Interviewer: The target is a restriction endonuclease from Leptolyngbyaceae, possibly a single domain of it, and the binder is a 65-residue minibinder.

Target sequence: MSNLLQAIQTVVRCQVLDITGFYRSRNKINAVGDALEAFIKDIFSDSLYESDVSKKHEIYENVFSYFGNQNNPPDLMLINGDAIEVKKIESENSQIALNSSYPSAKLFSNSLMITQACRQCENWYEKDIIYVIGSINKSTNQLSTLWFVYGDCYAASKEIYERVRTTIASGVNLIPDVEFSQTKELGRVNKVDPLGITHLRIRGMWHIEHPNKVFNYLEDV

Starting binder: DKSLFRLSGSEEKPFVVKLSPSEDGKRLTPYVKIFYDDDEENKEVAREIYRELKEIVEEVRKERR

Predicted complex (target, then binder):
């Protein structure tokens, strides 16, 4: 079974730092973020040097239970294993945008932040989530750092974030003379105007500090 | 307190891993960072994980020579 330690071993042994160039020639992937996600898939599946697309996808089907979308965590799930979230960033000092999903210490199948497909991709209730954060040098398109951080070392418990979300939602519900809809977002306020034709969606744009900043007090082994 | 950013309860994952380019620029070299912890159960889990990751680090260091 693939795991983080096996993936690290694969990364350590490979001589691929120009991931954009590597995937452009082999898989015709031009976007840096897409190349990083492909790289992470390949190191967790031990398929980095498989050039046959059909064979690679067969390997993926035996390793991963879920491939995600841009709007919902996670990006990947290992069959009976960890969930994986991949973030690309150009600066090791910039905050990481998580968009409408606050960070997770653990991932739960009943979470409002995941898709129904993710919920149903295998029989599960709770998974660890690995945040994989790749810093890409803009001028060389090479990996400058690659962090693997478990969510329980990086995120607070969901209650910490839910109290913020709940407080905002409660405040939104105090708005008079409007209609409300159920939503997975922070709020949805309908019929704001007298004609009932203007509606507002309220979405969170969550950010988390970069691991270089968060873990700078930890010494290398 | 070196465990300052350990906000939730998985005692089995007392580490983070950072990889950076080697001196020759040809591969990524792993650097393991471990939370210090006074709990003996957590210390033993950390030691086991540290030992496994240390083998990877030492292997890479030998290959860099």
């Amino acid at each position: 079974m693939s795991n983080l330690l096996q993936a690290i071993q694969t990364v350590v042994r490979c001589q691929v730092l120009d991931i954009t160039g590597f995937y452009r020639s082999r898989n015709k992937i031009n976007a840096v973020g897409d190349a990083l996600e492909a790289f992470i898939k390949d190191i967790f599946s031990d398929s980095l040097y498989e050039s046959d697309v059909s064979k690679k996808h067969e390997i993926y089907e035996n390793v991963f239970s879920y491939f995600g979308n841009q709007n919902n965590p996670p990006d990947l799930m290992l069959i009976n294993g960890d969930a994986i979230e991949v973030k690309k960033i150009e600066s090791e000092n910039s905050q990481i945008a998580l968009n409408s999903s606050y960070p997770s210490a653990k991932l739960f199948s009943n979470s409002l932040m995941i898709t129904q497909a993710c919920r149903q991709c295998e029989n599960w209730y709770e998974k660890d989530i690995i945040y994989v954060i790749g810093s890409i040098n803009k001028s060389t398109n090479q990996l400058s750092t690659l962090w693997f951080v478990y969510g329980d070392c990086y995120a607070a418990s969901k209650e910490i974030y839910e109290r913020v979300r709940t407080t905002i939602a409660s405040g939104v519900n105090l708005i008079p003379d409007v209609e409300f809809s159920q939503t997975k977002e922070l709020g949805r306020v309908n019929k704001v105007d007298p004609l009932g034709i203007t509606h507002l969606r309220i979405r969170g744009m969550w950010h988390i500090e970069h691991p270089n900043k968060v873990f700078n007090y930890l010494e290398d082994v | 307190d070196k465990s300052l950013f350990r906000l939730s309860g998985s005692e089995e994952k007392p580490f983070v891993v950072k990889l950076s380019p080697s001196e020759d620029g040809k591969r990524l070299t792993p650097y393991v960072k471990i939370f210090y912890d006074d709990d003996e159960e957590n210390k033993e889990v950390a030691r086991e994980i540290y030992r496994e990751l240390k083998e990877i680090v030492e292997e890479v260091r030998k290959e860099r020579r």

What is the site like?

Designer: It spans the target's helix around L5 to R13, its strand from L143 to Y150, and its tail from F215 to V221. All the structures and outcomes here are computed, and none is measured.

Interviewer: Do the binder mutations R6→F and K26→R together damage the interface?

Designer: Yes, predicted binding suffers, so the starting design remains the running best. Binder R6 has no steady contact, and K26 only grazes the target from C14 to L17. The variant has no reliable pose, so neither mutation can be singled out.

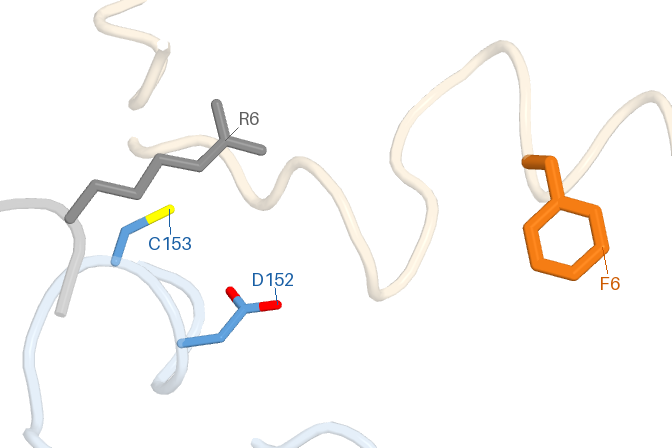
R6→F overlaid on the earlier pose near target D152 and C153, with the old side chain gray, the new one orange and target residues blue. Throughout, dashed lines are the polar contacts of just the one model drawn; the text counts only contacts that most of the models share.

Interviewer: With K18→Y, is the complex more or less stable?

Designer: More stable in the prediction, and this becomes the running best. On the binder's first strand, lysine lies against target T145 and W147 and hydrogen-bonds to N212. Tyrosine keeps W147 and instead touches and hydrogen-bonds to target D220. It plausibly suits this spot by offering a ring to the tryptophan and a hydroxyl to the aspartate.

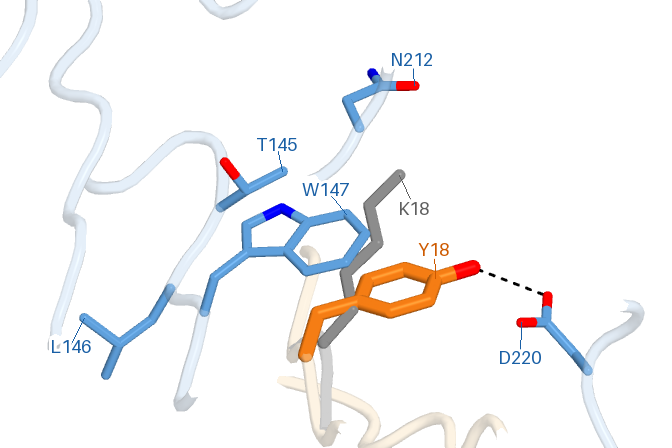
K18→Y with target T145, W147, N212 and D220.

Interviewer: Does R27→K with F35→Y improve affinity?

Designer: No, predicted affinity drops, and both are discarded. Binder R27 hydrogen-bonds to the backbone of target V12 and touches Q15, whereas lysine just brushes L17. Binder F35 nestles against target C153, F215 and L218, while tyrosine keeps only L218. The pose moves, and binder K13 loses its salt bridge to target D128. Either mutation could be responsible.

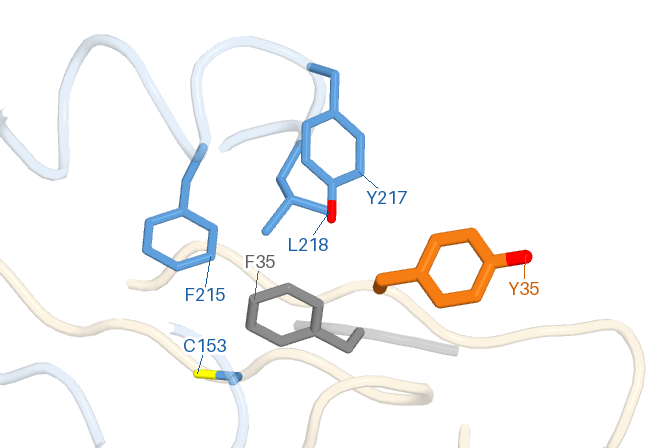
F35→Y with target C153, F215, Y217 and L218.

Interviewer: How does binding shift, if at all, with Y50→I and L53→F?

Designer: It shows no real shift in the prediction, so the running best stands. Both sit on the binder's second helix. Isoleucine retains the tyrosine's contact with target V221, and phenylalanine reaches target L5 as well as the leucine's partner, I8. The contacts stay hydrophobic, which may explain the tolerance.

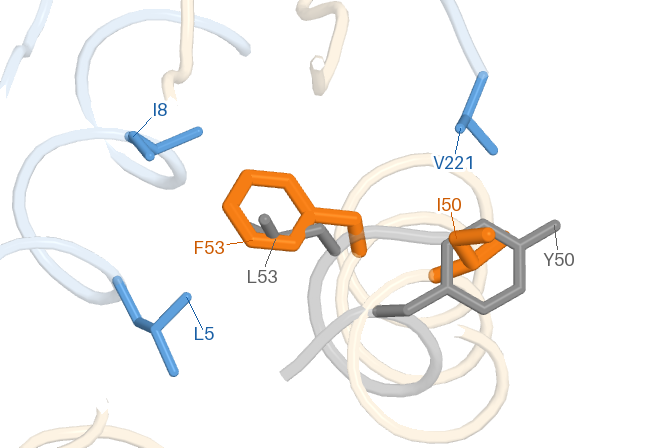
Y50→I and L53→F with target L5, I8 and V221.

Interviewer: Tell me if V16→A compromises binding.

Designer: No, predicted binding is intact, though with no gain the mutation is left out. On the binder's first strand, valine touches target W147, V149 and F215. Alanine loses F215 and the pose shifts, so that contact seems dispensable here.

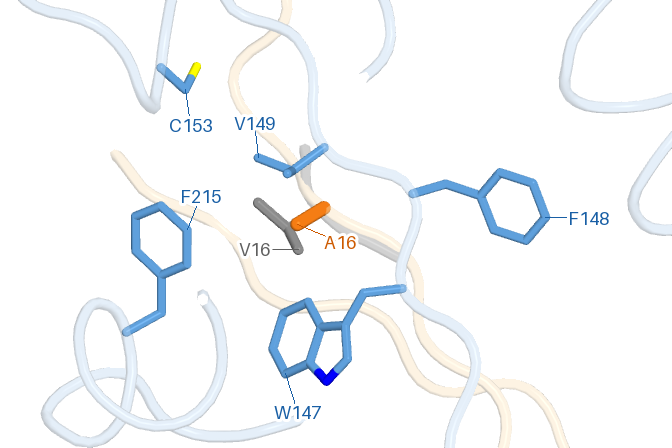
V16→A with target W147, V149 and F215.

Interviewer: Does binding survive K2→V intact?

Designer: Yes, it is predicted to be about the same, and the running best is unchanged. Binder K2, in the opening loop, rests on target Y217, while valine finds no steady partner. The lysine's contact apparently contributes little.

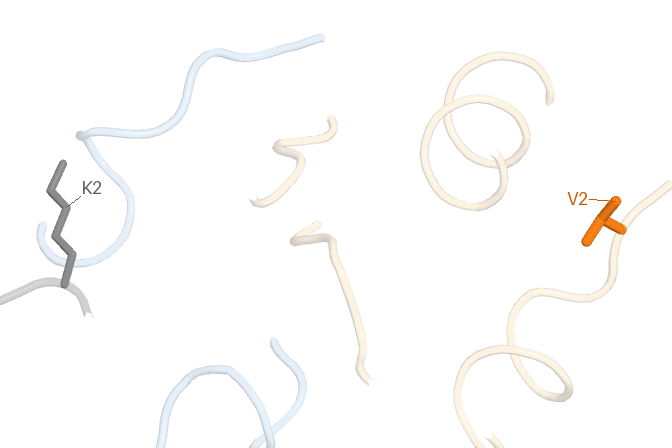
K2→V, with the old binder overlaid on the new pose and no target residue near enough to draw.

Interviewer: Does L4→F harm the interface?

Designer: No, predicted binding holds, and leucine stays. In that same binder loop, it only skims target Y154, A155 and A156. Phenylalanine makes no lasting contact, so its extra hydrophobic surface seems to go unused.

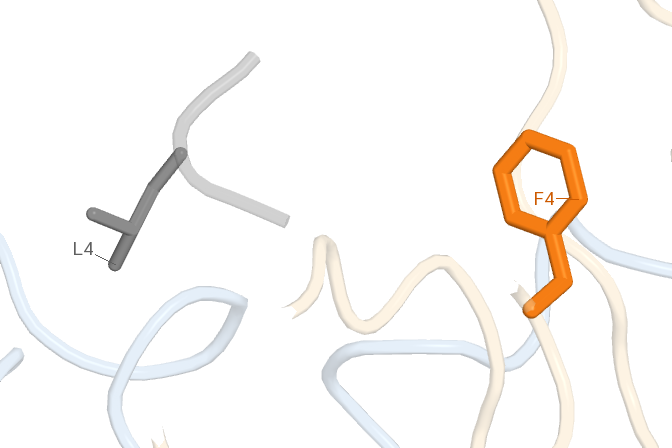
L4→F, with the old binder overlaid on the new pose and no target residue within drawing range.

Interviewer: If K33→M goes in, is the complex more or less stable?

Designer: Less stable, by prediction, so lysine stays. From the binder's second strand, it touches target F215, L218 and D220, hydrogen-bonds to the L218 backbone and forms a salt bridge with D220. Methionine lies against W147, L218 and D220 but makes neither polar bond. The target's tail probably favors a charged tip on this long side chain.

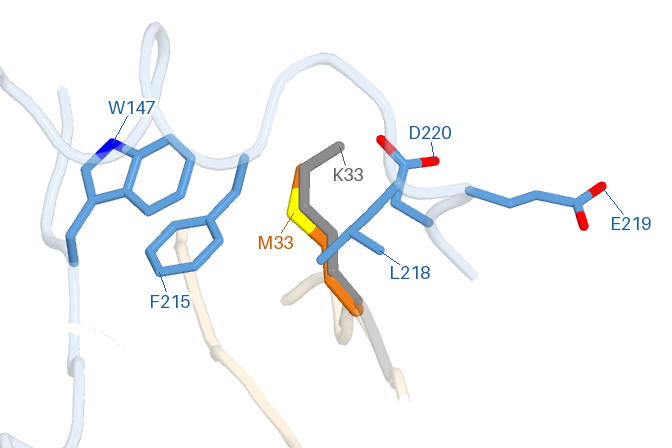
K33→M with target W147, F215, L218 and D220.

Interviewer: Does E12→I raise affinity?

Designer: Yes, predicted affinity improves, making this the running best. Neither side chain at this position in the binder's first helix touches the target steadily, so direct contacts don't explain it. Elsewhere, binder L28 gains a backbone hydrogen bond to target Q15 and binder Y36 meets target Y217, while some other contacts lapse. The effect may be indirect.

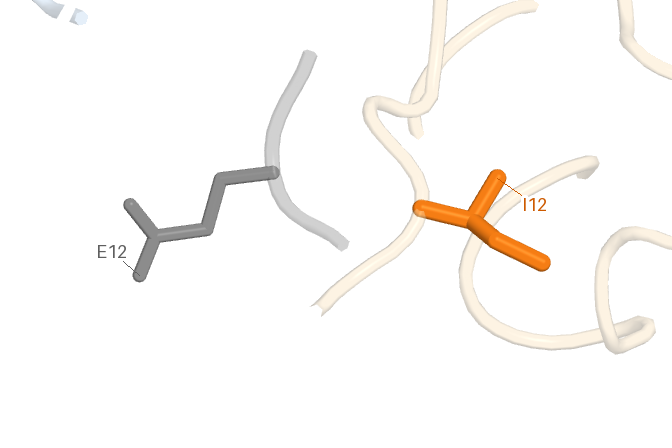
E12→I, with the old binder overlaid on the new pose and no target residue close enough to show.

Interviewer: Which way, if any, does binding move with L53→A and R64→V?

Designer: Sharply downward in the prediction, and neither is kept. Binder L53 sits against target I8 and Q9, where alanine makes no steady contact. Binder R64, at the end of the same helix, hydrogen-bonds to the backbone of target C14 and touches Q15, which valine hardly reaches. Both shorter side chains loosen contact with the target, so the blame can't be divided.

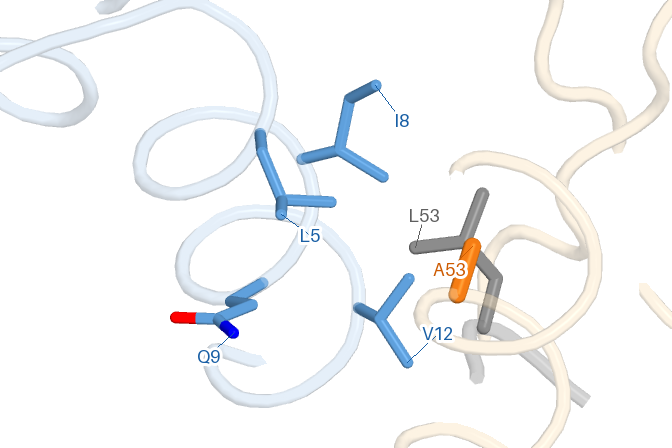
L53→A with target L5, I8, Q9 and V12.

Interviewer: Is binding compromised by Y18→M with L53→Y?

Designer: Yes, severely, according to the prediction, and both are dropped. Binder Y18 had engaged target W147 and D220, and binder L53 target I8 and Q9, but the variant has no trustworthy pose. Methionine lacks the ring and hydroxyl, and tyrosine might crowd the target helix, though neither explanation is isolated.

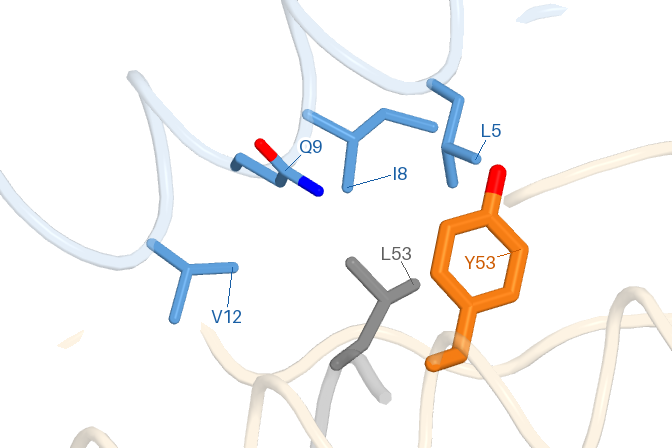
L53→Y with target L5, I8, Q9 and V12.

Interviewer: Does binding come through Y18→K intact?

Designer: No, predicted binding weakens greatly, so tyrosine stays. The restored lysine touches target W147 but loses D220, despite their opposite charges. The pose shifts, and binder V32 loses its backbone hydrogen bond with target V221. Together with the earlier forward swap, this suggests tyrosine helps hold the target's tail in place.

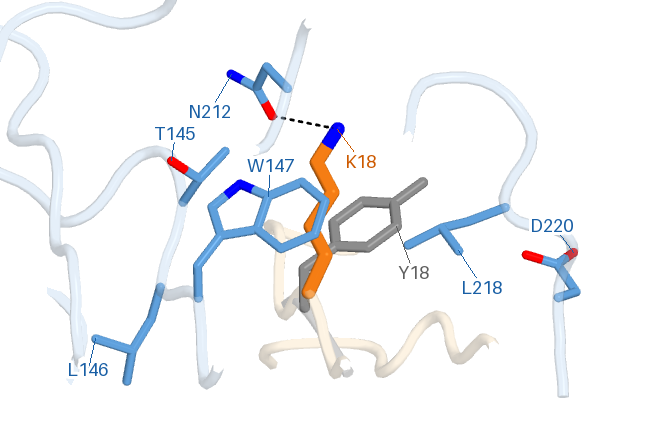
Y18→K with target T145, W147, N212 and D220.

Interviewer: Does L53→F by itself damage the interface?

Designer: Yes, predicted binding suffers, and leucine is retained. It touches target I8 and Q9, whereas phenylalanine only grazes I8. The ring may fit less readily here. It was tolerated alongside Y50→I, but that design also lacked E12→I, so the difference can't be assigned to either.

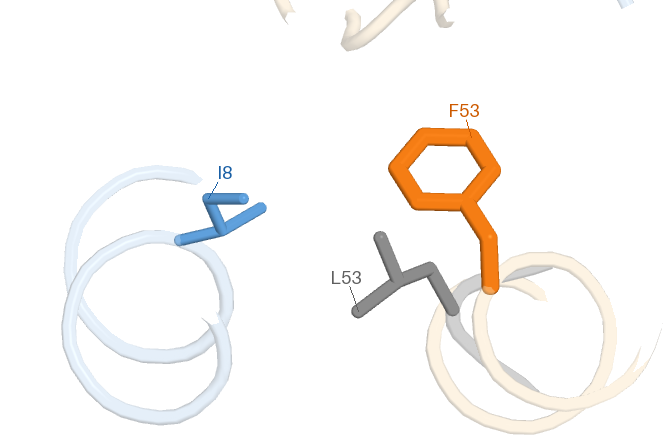
L53→F beside target I8, with the old binder overlaid on the new pose.

Interviewer: With V16→I and V17→Y, does the complex gain or lose stability?

Designer: It is predicted to be much more stable, and both join the running best. Binder I16 keeps the valine's partners, target W147, V149 and F215. Binder Y17 keeps the contact with target I8 and the backbone hydrogen bond to F148, and now also packs against target L4, L5 and F148. The ring appears to fill hydrophobic space between the target's helix and strand. Binder L7 and I12 also reach target L5. The new contacts point toward tyrosine, but neither mutation appears alone, so the credit belongs to the pair.

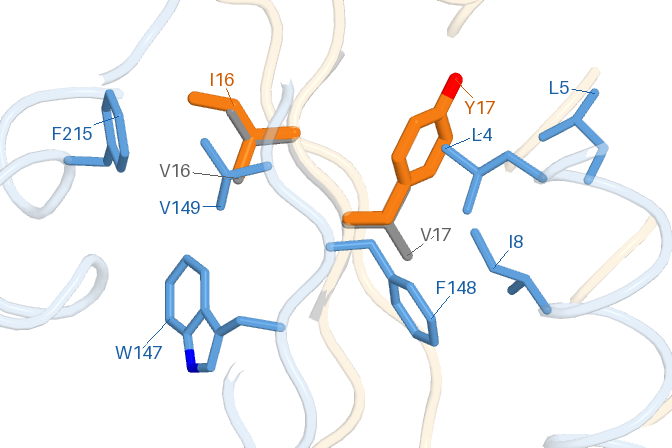
V16→I and V17→Y with target L4, L5, I8, W147, F148, V149 and F215.

Interviewer: Do L4→V and L28→M improve affinity?

Designer: No, predicted affinity is steady, and neither is adopted. Binder L4 now touches target Q9, while valine only brushes target L5. Binder M28, on the second strand, keeps the leucine's contacts with target L17 and L143 and adds V11 and T145, but loses the backbone hydrogen bond to Q15. Gains and losses may cancel.

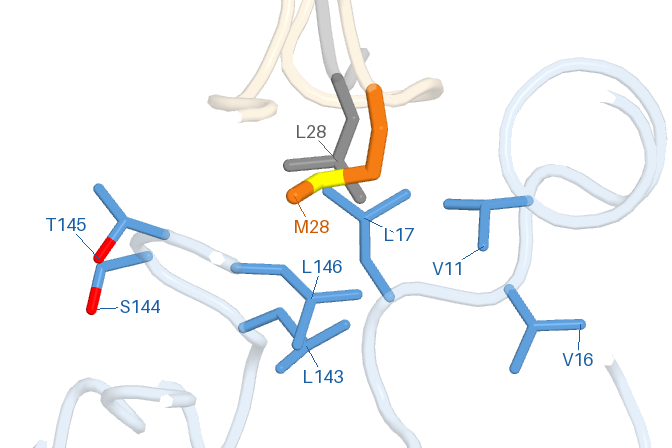
L28→M with target V11, L17, L143 and T145.

Interviewer: How does binding respond to P30→E?

Designer: It falls steeply in the prediction, so proline stays. Both residues touch target V12 from the binder's second strand, though binder R47 loses target V221 and binder I49 loses target L5. Glutamate probably puts a charge against a hydrophobic surface, and it also gives up proline's backbone restraint.

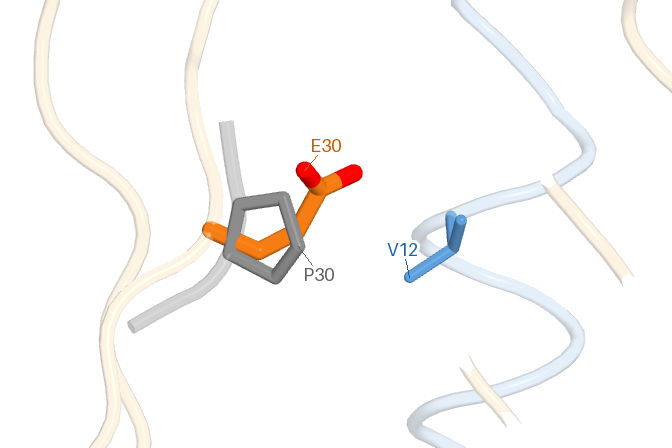
P30→E beside target V12.

Interviewer: Which design is best overall?

Designer: The one carrying E12→I, V16→I, V17→Y and K18→Y. Its predicted binding is far better than the starting design's, and its interface is modelled with confidence.

Final binder: DKSLFRLSGSEIKPFIYYLSPSEDGKRLTPYVKIFYDDDEENKEVAREIYRELKEIVEEVRKERR

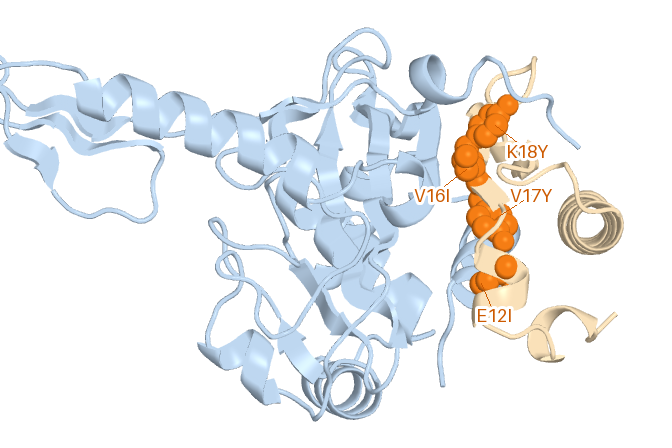
The final complex, with the target pale blue, the binder pale orange and side chains that differ from the start as orange spheres.

Interviewer: What does this target want from a binder?

Designer: The predictions favor a strand that pairs with the backbone of target L146 and F148 through binder positions 19 and 17. Along it, they favor tyrosine at 18 to span target W147 and D220, and isoleucine at 16 combined with tyrosine at 17 to cover the hydrophobic surface around target V149, L5 and I8.

On the second strand, they favor lysine at 33 for its polar bonds to target L218 and D220, and proline at 30 against target V12. Leucine at 53 suits the target helix, and isoleucine at 12 helps for unclear reasons. Binder R27, F35 and R64 seem worth keeping, though each is changed only in a pair.

They disfavor lysine at 18, glutamate at 30, methionine at 33 and phenylalanine alone at 53. The hydrophobic swaps at binder positions 2 and 4 bring no predicted gain.